Scientist: An arginine sits midway along the strand that this 64-residue minibinder pairs with on its target, the bacterial 3-deoxy-D-manno-octulosonate 8-phosphate phosphatase KdsC.

The target sequence is MAIRSDIKLLALDIDGVMTDGGMYYTESGEEIKRFDTKDGRGIIHLQREGVQVAVLSSGFKSTLIAERCKTLGIEKYYVGTEPKLAILKQFCAELAIDLEQVAYIGDDINDREIIHAVGFSACPADAVGSIKPIVDVVLEKNGGYGCIREFIDEHLGYHF

The binder starts as GIEVRRRPSTVGPDPFFYEIYVPPAIAAQLFDVAEEDANPVLLVATERGMAEVEAYLRELEARQ

Computed backbone of the complex, before any changes:
Amino acid sequence: MAIRSDIKLLALDIDGVMTDGGMYYTESGEEIKRFDTKDGRGIIHLQREGVQVAVLSSGFKSTLIAERCKTLGIEKYYVGTEPKLAILKQFCAELAIDLEQVAYIGDDINDREIIHAVGFSACPADAVGSIKPIVDVVLEKNGGYGCIREFIDEHLGYHF
Amino acid sequence: GIEVRRRPSTVGPDPFFYEIYVPPAIAAQLFDVAEEDANPVLLVATERGMAEVEAYLRELEARQ
Repeated sequence: MAIRSDIKLLALDIDGVMTDGGMYYTESGEEIKRFDTKDGRGIIHLQREGVQVAVLSSGFKSTLIAERCKTLGIEKYYVGTEPKLAILKQFCAELAIDLEQVAYIGDDINDREIIHAVGFSACPADAVGSIKPIVDVVLEKNGGYGCIREFIDEHLGYHF
Repeated sequence: GIEVRRRPSTVGPDPFFYEIYVPPAIAAQLFDVAEEDANPVLLVATERGMAEVEAYLRELEARQ
């Protein structure tokens, strides 16, 4: 498997990629967000190596997720109803990066367009079955259980 | 062990949010995975959410 050392931007979905897709609430209804710590360390390391990281989500806004992204140093962060590819193109223009230099990790059918457009695509092991045939790599780890760290280490070639 | 960090909030109306580090042994029990396969987990929460979860996690930690 070839290492894609030419990637300059890692774009990530939130639900089912950064998280396990689960919604966690206390008995009183307080929202809890669960993240894998090795994913977080990988994201920080990758950025220190000069690769930008962005987040694109069609899900609901969450202040806790926004705080997580800011803590990780992720400046390009979008949650909303606009097509993910359109937003990615805006980020790429702002960063002076071509889509061929973008890696994307997504897990569901709304990711098909962006998966076809980027230079390198992956999905977690528990991604929707219709996505697995169209990505370049199906990861061994599940979303929210280290799949991002696996991608960084094994497919972008950044170990720490 | 369980570690709780209070962070200034830069989003939303609350002045703080909370990060709760859950070591592998406790994360494995909490999320029903084999301990040898468990990564440490970070829970991110509001103040009330943190208070509710921390008490439960400390109880689990004490049983370890």

How do they meet?

Colleague: Every structure and binding effect here is computed, not measured. That arginine is the target's R34, contacted by binder F31, V41 and L43. The binder's third strand runs alongside, with P40, L42 and V44 making backbone hydrogen bonds to target T37, F35 and K33, respectively. Binder residues 9 to 11 and F17 meet a target helix around E67, while binder E52 reaches target loop residues T26 and S28.

Scientist: Call the best design so far the reference. Is the N39H, P40V mutant predicted to bind worse than the start?

Colleague: Yes, worse. Binder N39, just before the third strand, hydrogen bonds to target D36 and rests against K38, whereas histidine turns to target Y145. Valine still touches target T37 but loses the backbone pairing. Either mutation could be responsible.

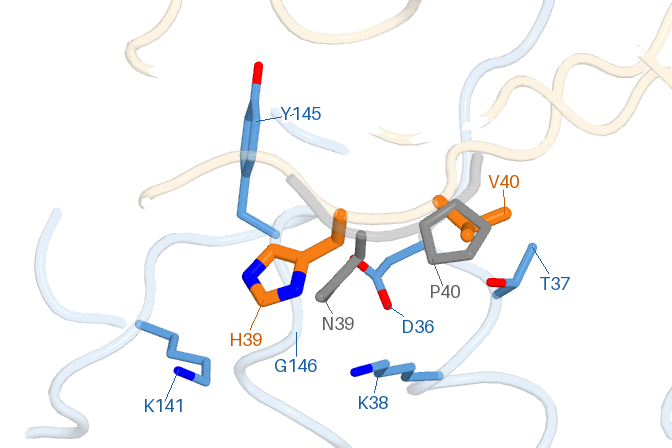
N39H and P40V near target D36, T37, K38 and Y145, with old side chains gray, new ones orange and target residues blue. Dashes in these pictures mark polar contacts in a single prediction; the discussion ignores those that don't recur across predictions.

Scientist: Are R7Y and M50A together likely to make the binder stickier?

Colleague: Yes, likely stickier, so both enter the reference. Binder R7, on the first strand, grazes target T71, and tyrosine makes no lasting contact. Neither residue at binder position 50, on the second helix, holds onto the target. Binder F17 and E19 do gain contacts with target T71, so the benefit may be indirect, and I can't assign it to either mutation.

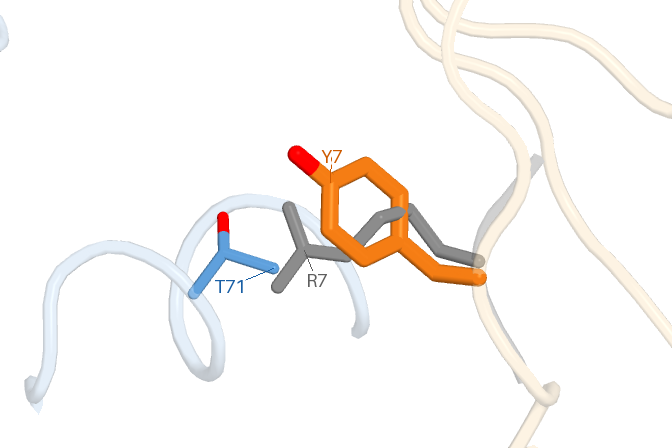
R7Y beside target T71.

Scientist: Does the modelled binder bind better with N39H alone?

Colleague: No, far worse. Histidine again leaves target D36 and K38 for Y145, and binder P40 loses its hold on target T37, backbone pairing included. In this arrangement, the bulkier ring seems to unfasten the end of the strand.

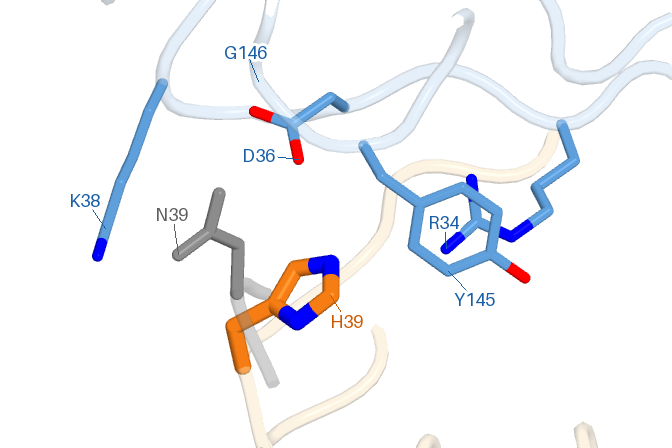
N39H among target R34, D36, K38 and Y145.

Scientist: Is the L43A mutant predicted to bind worse than the reference?

Colleague: No, they're comparable, and leucine stays. Leucine lies against target I32 and R34, while alanine pairs with the backbone of target K33 and touches F35. Binder N39 also takes over from P40 in pairing with target T37. That suggests the strand slips by one residue, a register shift whose new contacts may offset the lost packing.

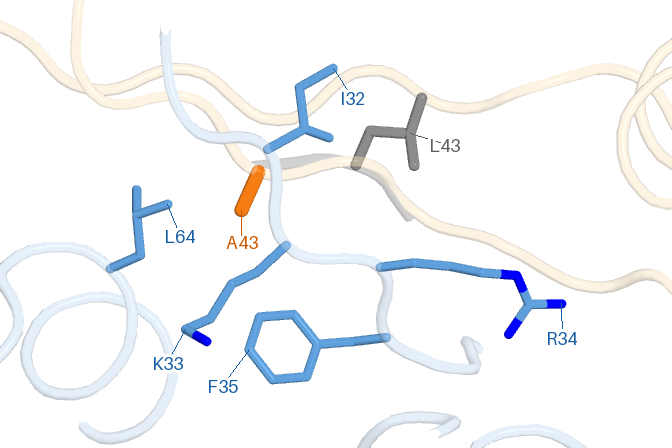
L43A with target I32, K33, R34 and F35.

Scientist: Is V41Y likely to make the binder stickier?

Colleague: No, likely much less sticky. Both side chains reach target R34 from the third strand, but with tyrosine there, binder F31 loses contact with target Y24 and R34. The large ring probably crowds out its neighbour.

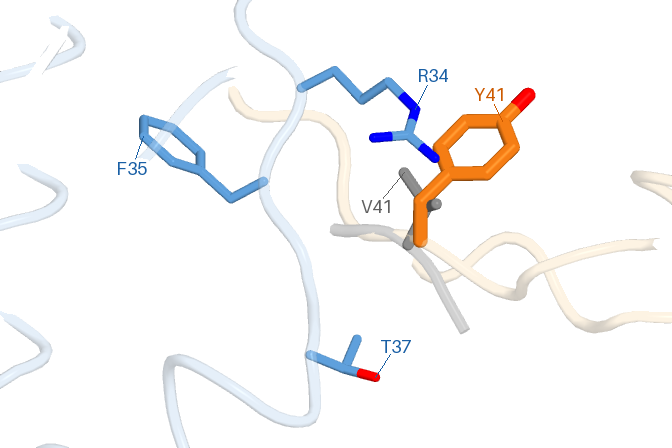
V41Y with target R34, F35 and T37.

Scientist: Is binding expected to improve with Y21H and V33A?

Colleague: No, it's about the same, and neither is kept. Binder Y21, on the second strand, leans on target T37, which histidine only brushes. Binder loop position 33 grazes target Y145 either way. Binder N39 switches from target D36 to T37, and P40 meets target R34, so the strand appears to slip here too, without net benefit.

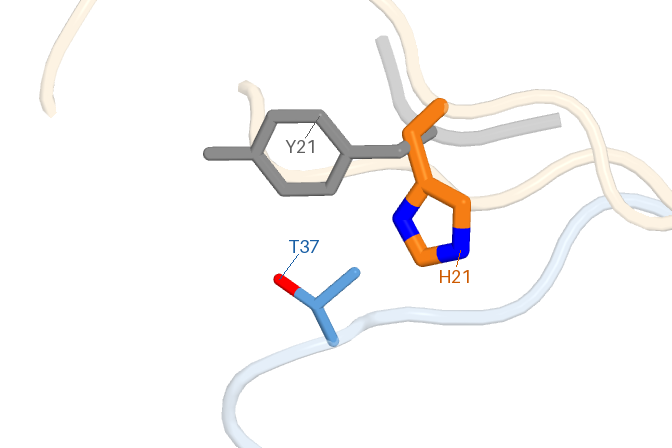
Y21H beside target T37.

Scientist: Does the F17K mutant come out weaker than the reference in the predictions?

Colleague: Yes, weaker. This second-strand phenylalanine covers target E67 and T71. Lysine lies along target T63, L64 and E67 but forms no salt bridge, and binder T10 and V11 lose their backbone hydrogen bonds to that glutamate. The ring may help seat the binder's loop against the helix.

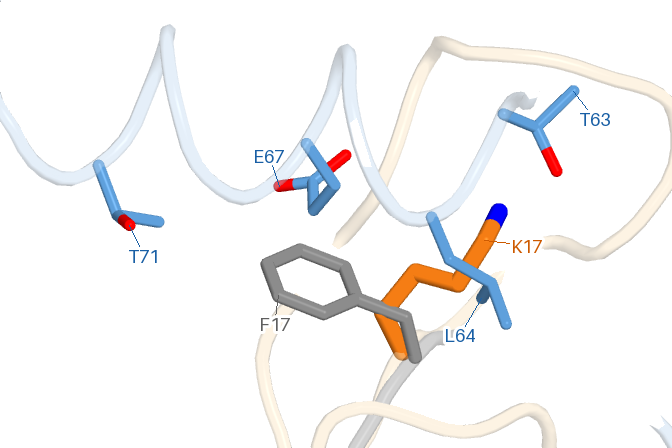
F17K against target T63, L64, E67 and T71.

Scientist: Is F31L likely to tighten binding?

Colleague: No, it's likely to weaken it greatly. F31 extends from the binder's first helix onto target Y24 and R34. The mutant can't be placed reliably on the target, so I have no new contacts to compare. A flat aromatic face suits packing with tyrosine and arginine, and branched leucine is presumably a poor substitute.

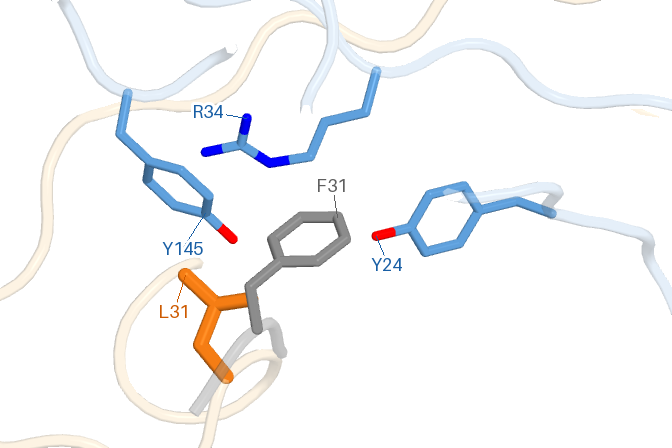
F31L with target Y24, R34 and Y145.

Scientist: Does the binder bind better with R48E, as computed?

Colleague: Yes, better, and it becomes the reference. Binder R48, on the second helix, has a salt bridge to target E30, while glutamate makes no stable contact, so the local change doesn't explain the gain. The third strand, though, takes the shifted register. Binder N39 now pairs with target T37 and binder L43 with target K33, while binder P40 and L42 face target R34. Releasing the salt bridge may let the binder settle differently.

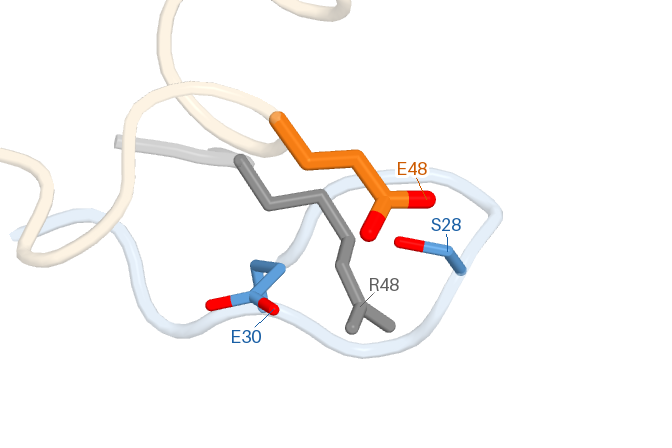
R48E near target S28 and E30.

Scientist: Is the N39H, E52A mutant predicted to bind worse than this new reference?

Colleague: No, they're comparable, so the reference stands. Histidine keeps the backbone pairing with target T37 and the contact with K38, and adds a hydrogen bond to D36. Alanine gives up binder E52's hydrogen bonds to target T26 and S28. The shifted strand may accommodate histidine better than the original did, though the two mutations could also be cancelling out.

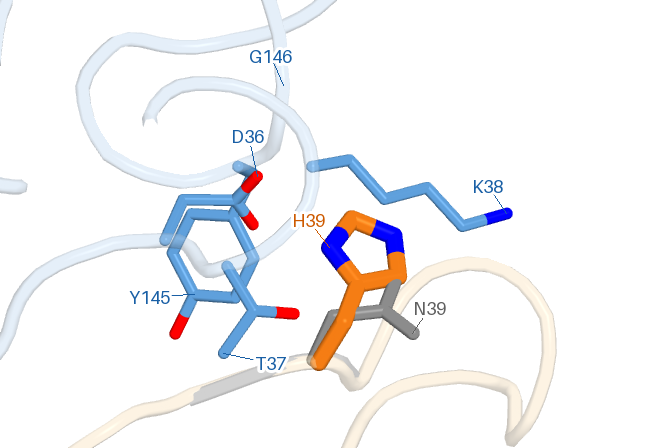
N39H with target D36, T37, K38 and Y145.

Scientist: Would you expect L42A to make the binder stickier?

Colleague: No, I'd expect it to be far less sticky. Binder L42 now covers target I32 and R34. Alanine loses that packing and pairs with the backbone of target F35, as in the starting register, while binder N39 lets go of target T37. Leucine's nonpolar bulk seems to anchor the shifted strand.

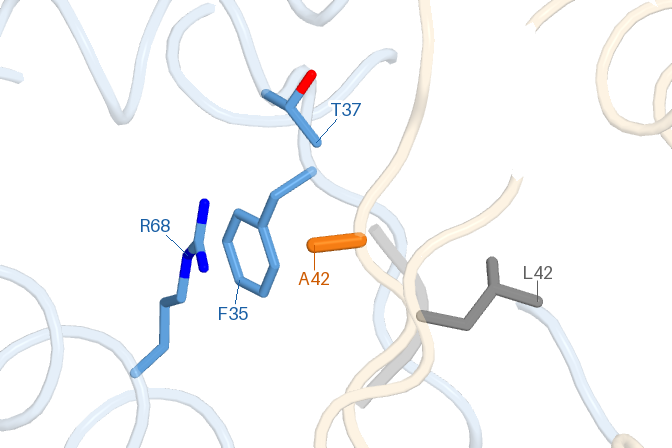
L42A near target F35, T37 and R68, with the old binder overlaid on the new pose.

Scientist: Is predicted binding better with D37Y?

Colleague: No, far worse. Binder D37 sits in a loop, just within reach of target K141 and Y145, and tyrosine finds no regular partner. Binder N39 also goes back from target T37 to D36. A negative charge near that lysine may matter more than the light contact suggests.

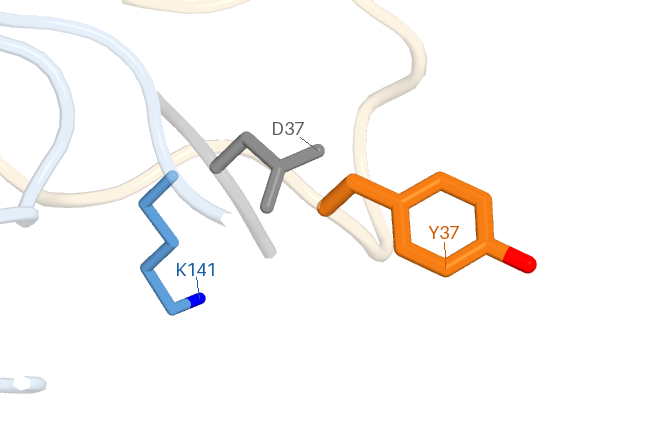
D37Y near target K141.

Scientist: Is the L42Y mutant computed to bind worse than the reference?

Colleague: Yes, much worse. Tyrosine still contacts target I32 and R34, but binder F31 comes away from target Y24, and binder V11 loses its backbone hydrogen bond to target E67. Taken with the alanine result, this suggests a space suited to a medium-sized nonpolar side chain.

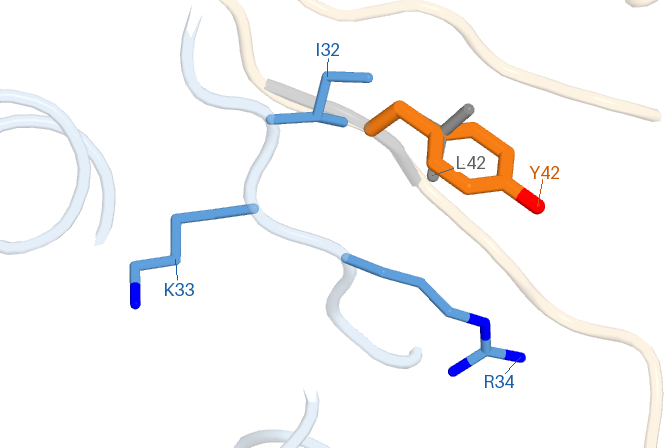
L42Y against target I32, K33 and R34.

Scientist: Is L43N likely to strengthen the binder's grip?

Colleague: No, it likely weakens it. Asparagine preserves the backbone pairing with target K33 and the contact with F35, but lacks leucine's contact with target R68. The binder's loop at T10 and V11 also loosens from the target helix. Since alanine is tolerated in an earlier reference, the cost may reflect polarity or the changed background more than size.

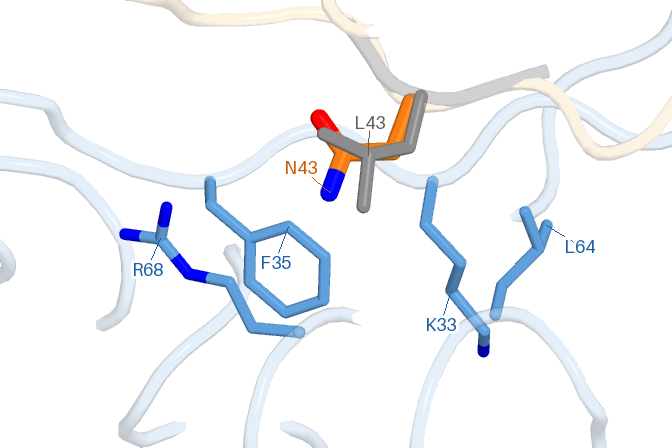
L43N with target K33, F35, L64 and R68.

Scientist: Does the modelled binder do better with F31Y?

Colleague: No, far worse. The ring remains on target R34 but loses Y24. Only a hydroxyl is added, so the site may have no room or partner for it. With leucine also faring badly, the preference seems to be for a ring with a nonpolar tip.

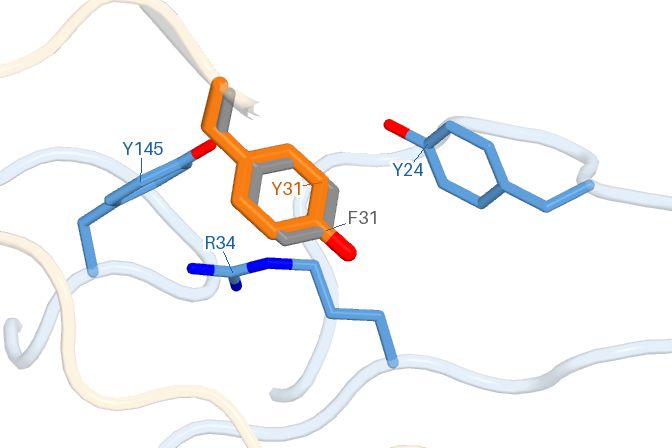
F31Y with target Y24, R34 and Y145.

Scientist: Is the F17W mutant expected to bind worse than the reference?

Colleague: No, they're comparable, and phenylalanine stays. Tryptophan still lies on target E67 and adds a hydrogen bond to it, while binder S9 loses its own. That looks like an even trade at a position that accepts either ring more readily than lysine.

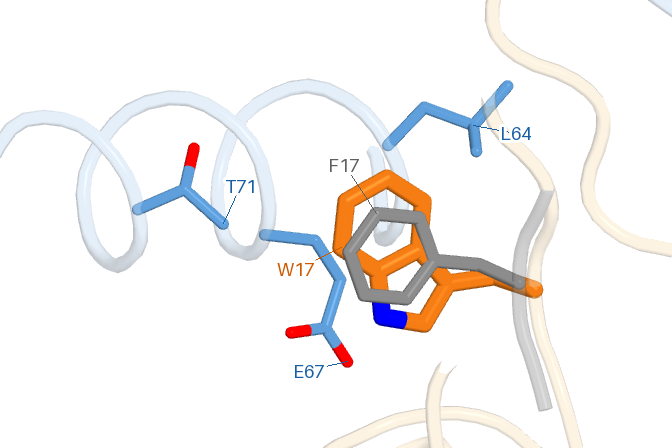
F17W beside target L64, E67 and T71.

Scientist: Is E19R likely to make the binder stickier?

Colleague: No, likely less sticky. Binder E19, on the second strand, only skims target T71 in this reference, and arginine makes a hydrogen bond there. But binder V11 loses its backbone bond to target E67, and binder Y21 leaves target T37. Those losses apparently outweigh the new bond.

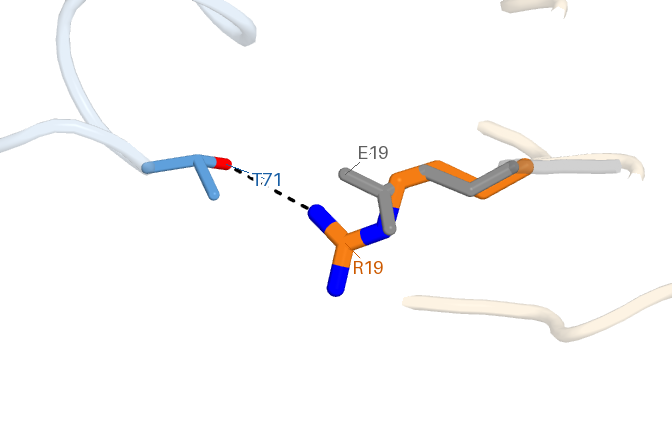
E19R beside target T71.

Scientist: Is the binder predicted to bind better with P40V alone?

Colleague: Yes, better, and valine joins the reference. Both residues rest on target R34. Binder F17 regains target T71, while binder T10 and V11 lose some helix contacts, so the contacts offer no clear explanation. Valine generally suits a strand better than proline. Its earlier loss comes alongside N39H and in the original register, either of which could mask a benefit.

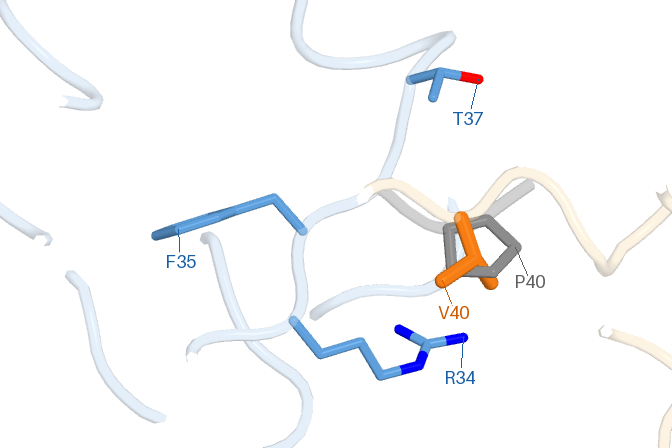
P40V with target R34, F35 and T37.

Scientist: Is the E52N mutant predicted to bind worse than that reference?

Colleague: No, they're comparable, and glutamate stays. From the binder's second helix, asparagine still touches target T26 but drops the hydrogen bonds to T26 and S28. As the mutant containing E52A also suggests, those bonds may add little, perhaps because water competes for them.

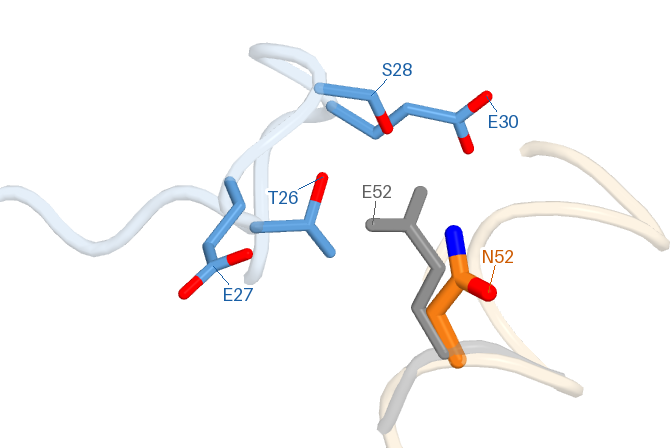
E52N near target T26, E27, S28 and E30.

Scientist: Which design is best overall?

Colleague: The one carrying R7Y, P40V, R48E and M50A. It is predicted to bind far better than the start, with a confidently modelled interface.

Its sequence is GIEVRRYPSTVGPDPFFYEIYVPPAIAAQLFDVAEEDANVVLLVATEEGAAEVEAYLRELEARQ

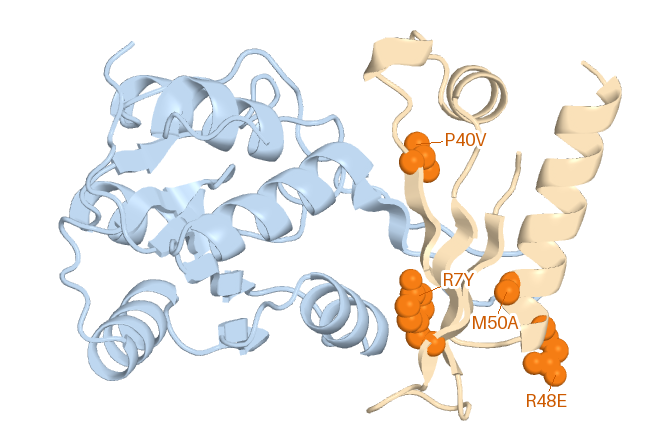
The whole final complex, with the target pale blue, the binder pale orange and side chains that differ from the start as orange spheres.

Scientist: So what does this target want from a binder?

Colleague: The predictions favor a paired strand, with binder N39, V41 and L43 bonded to the backbones of target T37, F35 and K33. Around target R34, they favor closely fitted nonpolar side chains: valine at binder position 40, leucine at 42 and phenylalanine at 31, which also reaches target Y24. On the strand's other face, binder L43 supplies nonpolar packing against target F35, L64 and R68. Further out, they favor an aromatic ring at binder position 17 against the target helix, and aspartate at 37, which ends up in a salt bridge with target K141. Binder position 48 does better with glutamate than arginine, while 52 looks permissive.

The changes they disfavor in the binder are tyrosine at 31, 37, 41 or 42, smaller side chains at 31 or 42, asparagine at 43, and positive charges at 17 or 19. Histidine at 39 is costly in the original register, so judge each strand mutation by which target residues it faces and which neighbouring contacts it disturbs.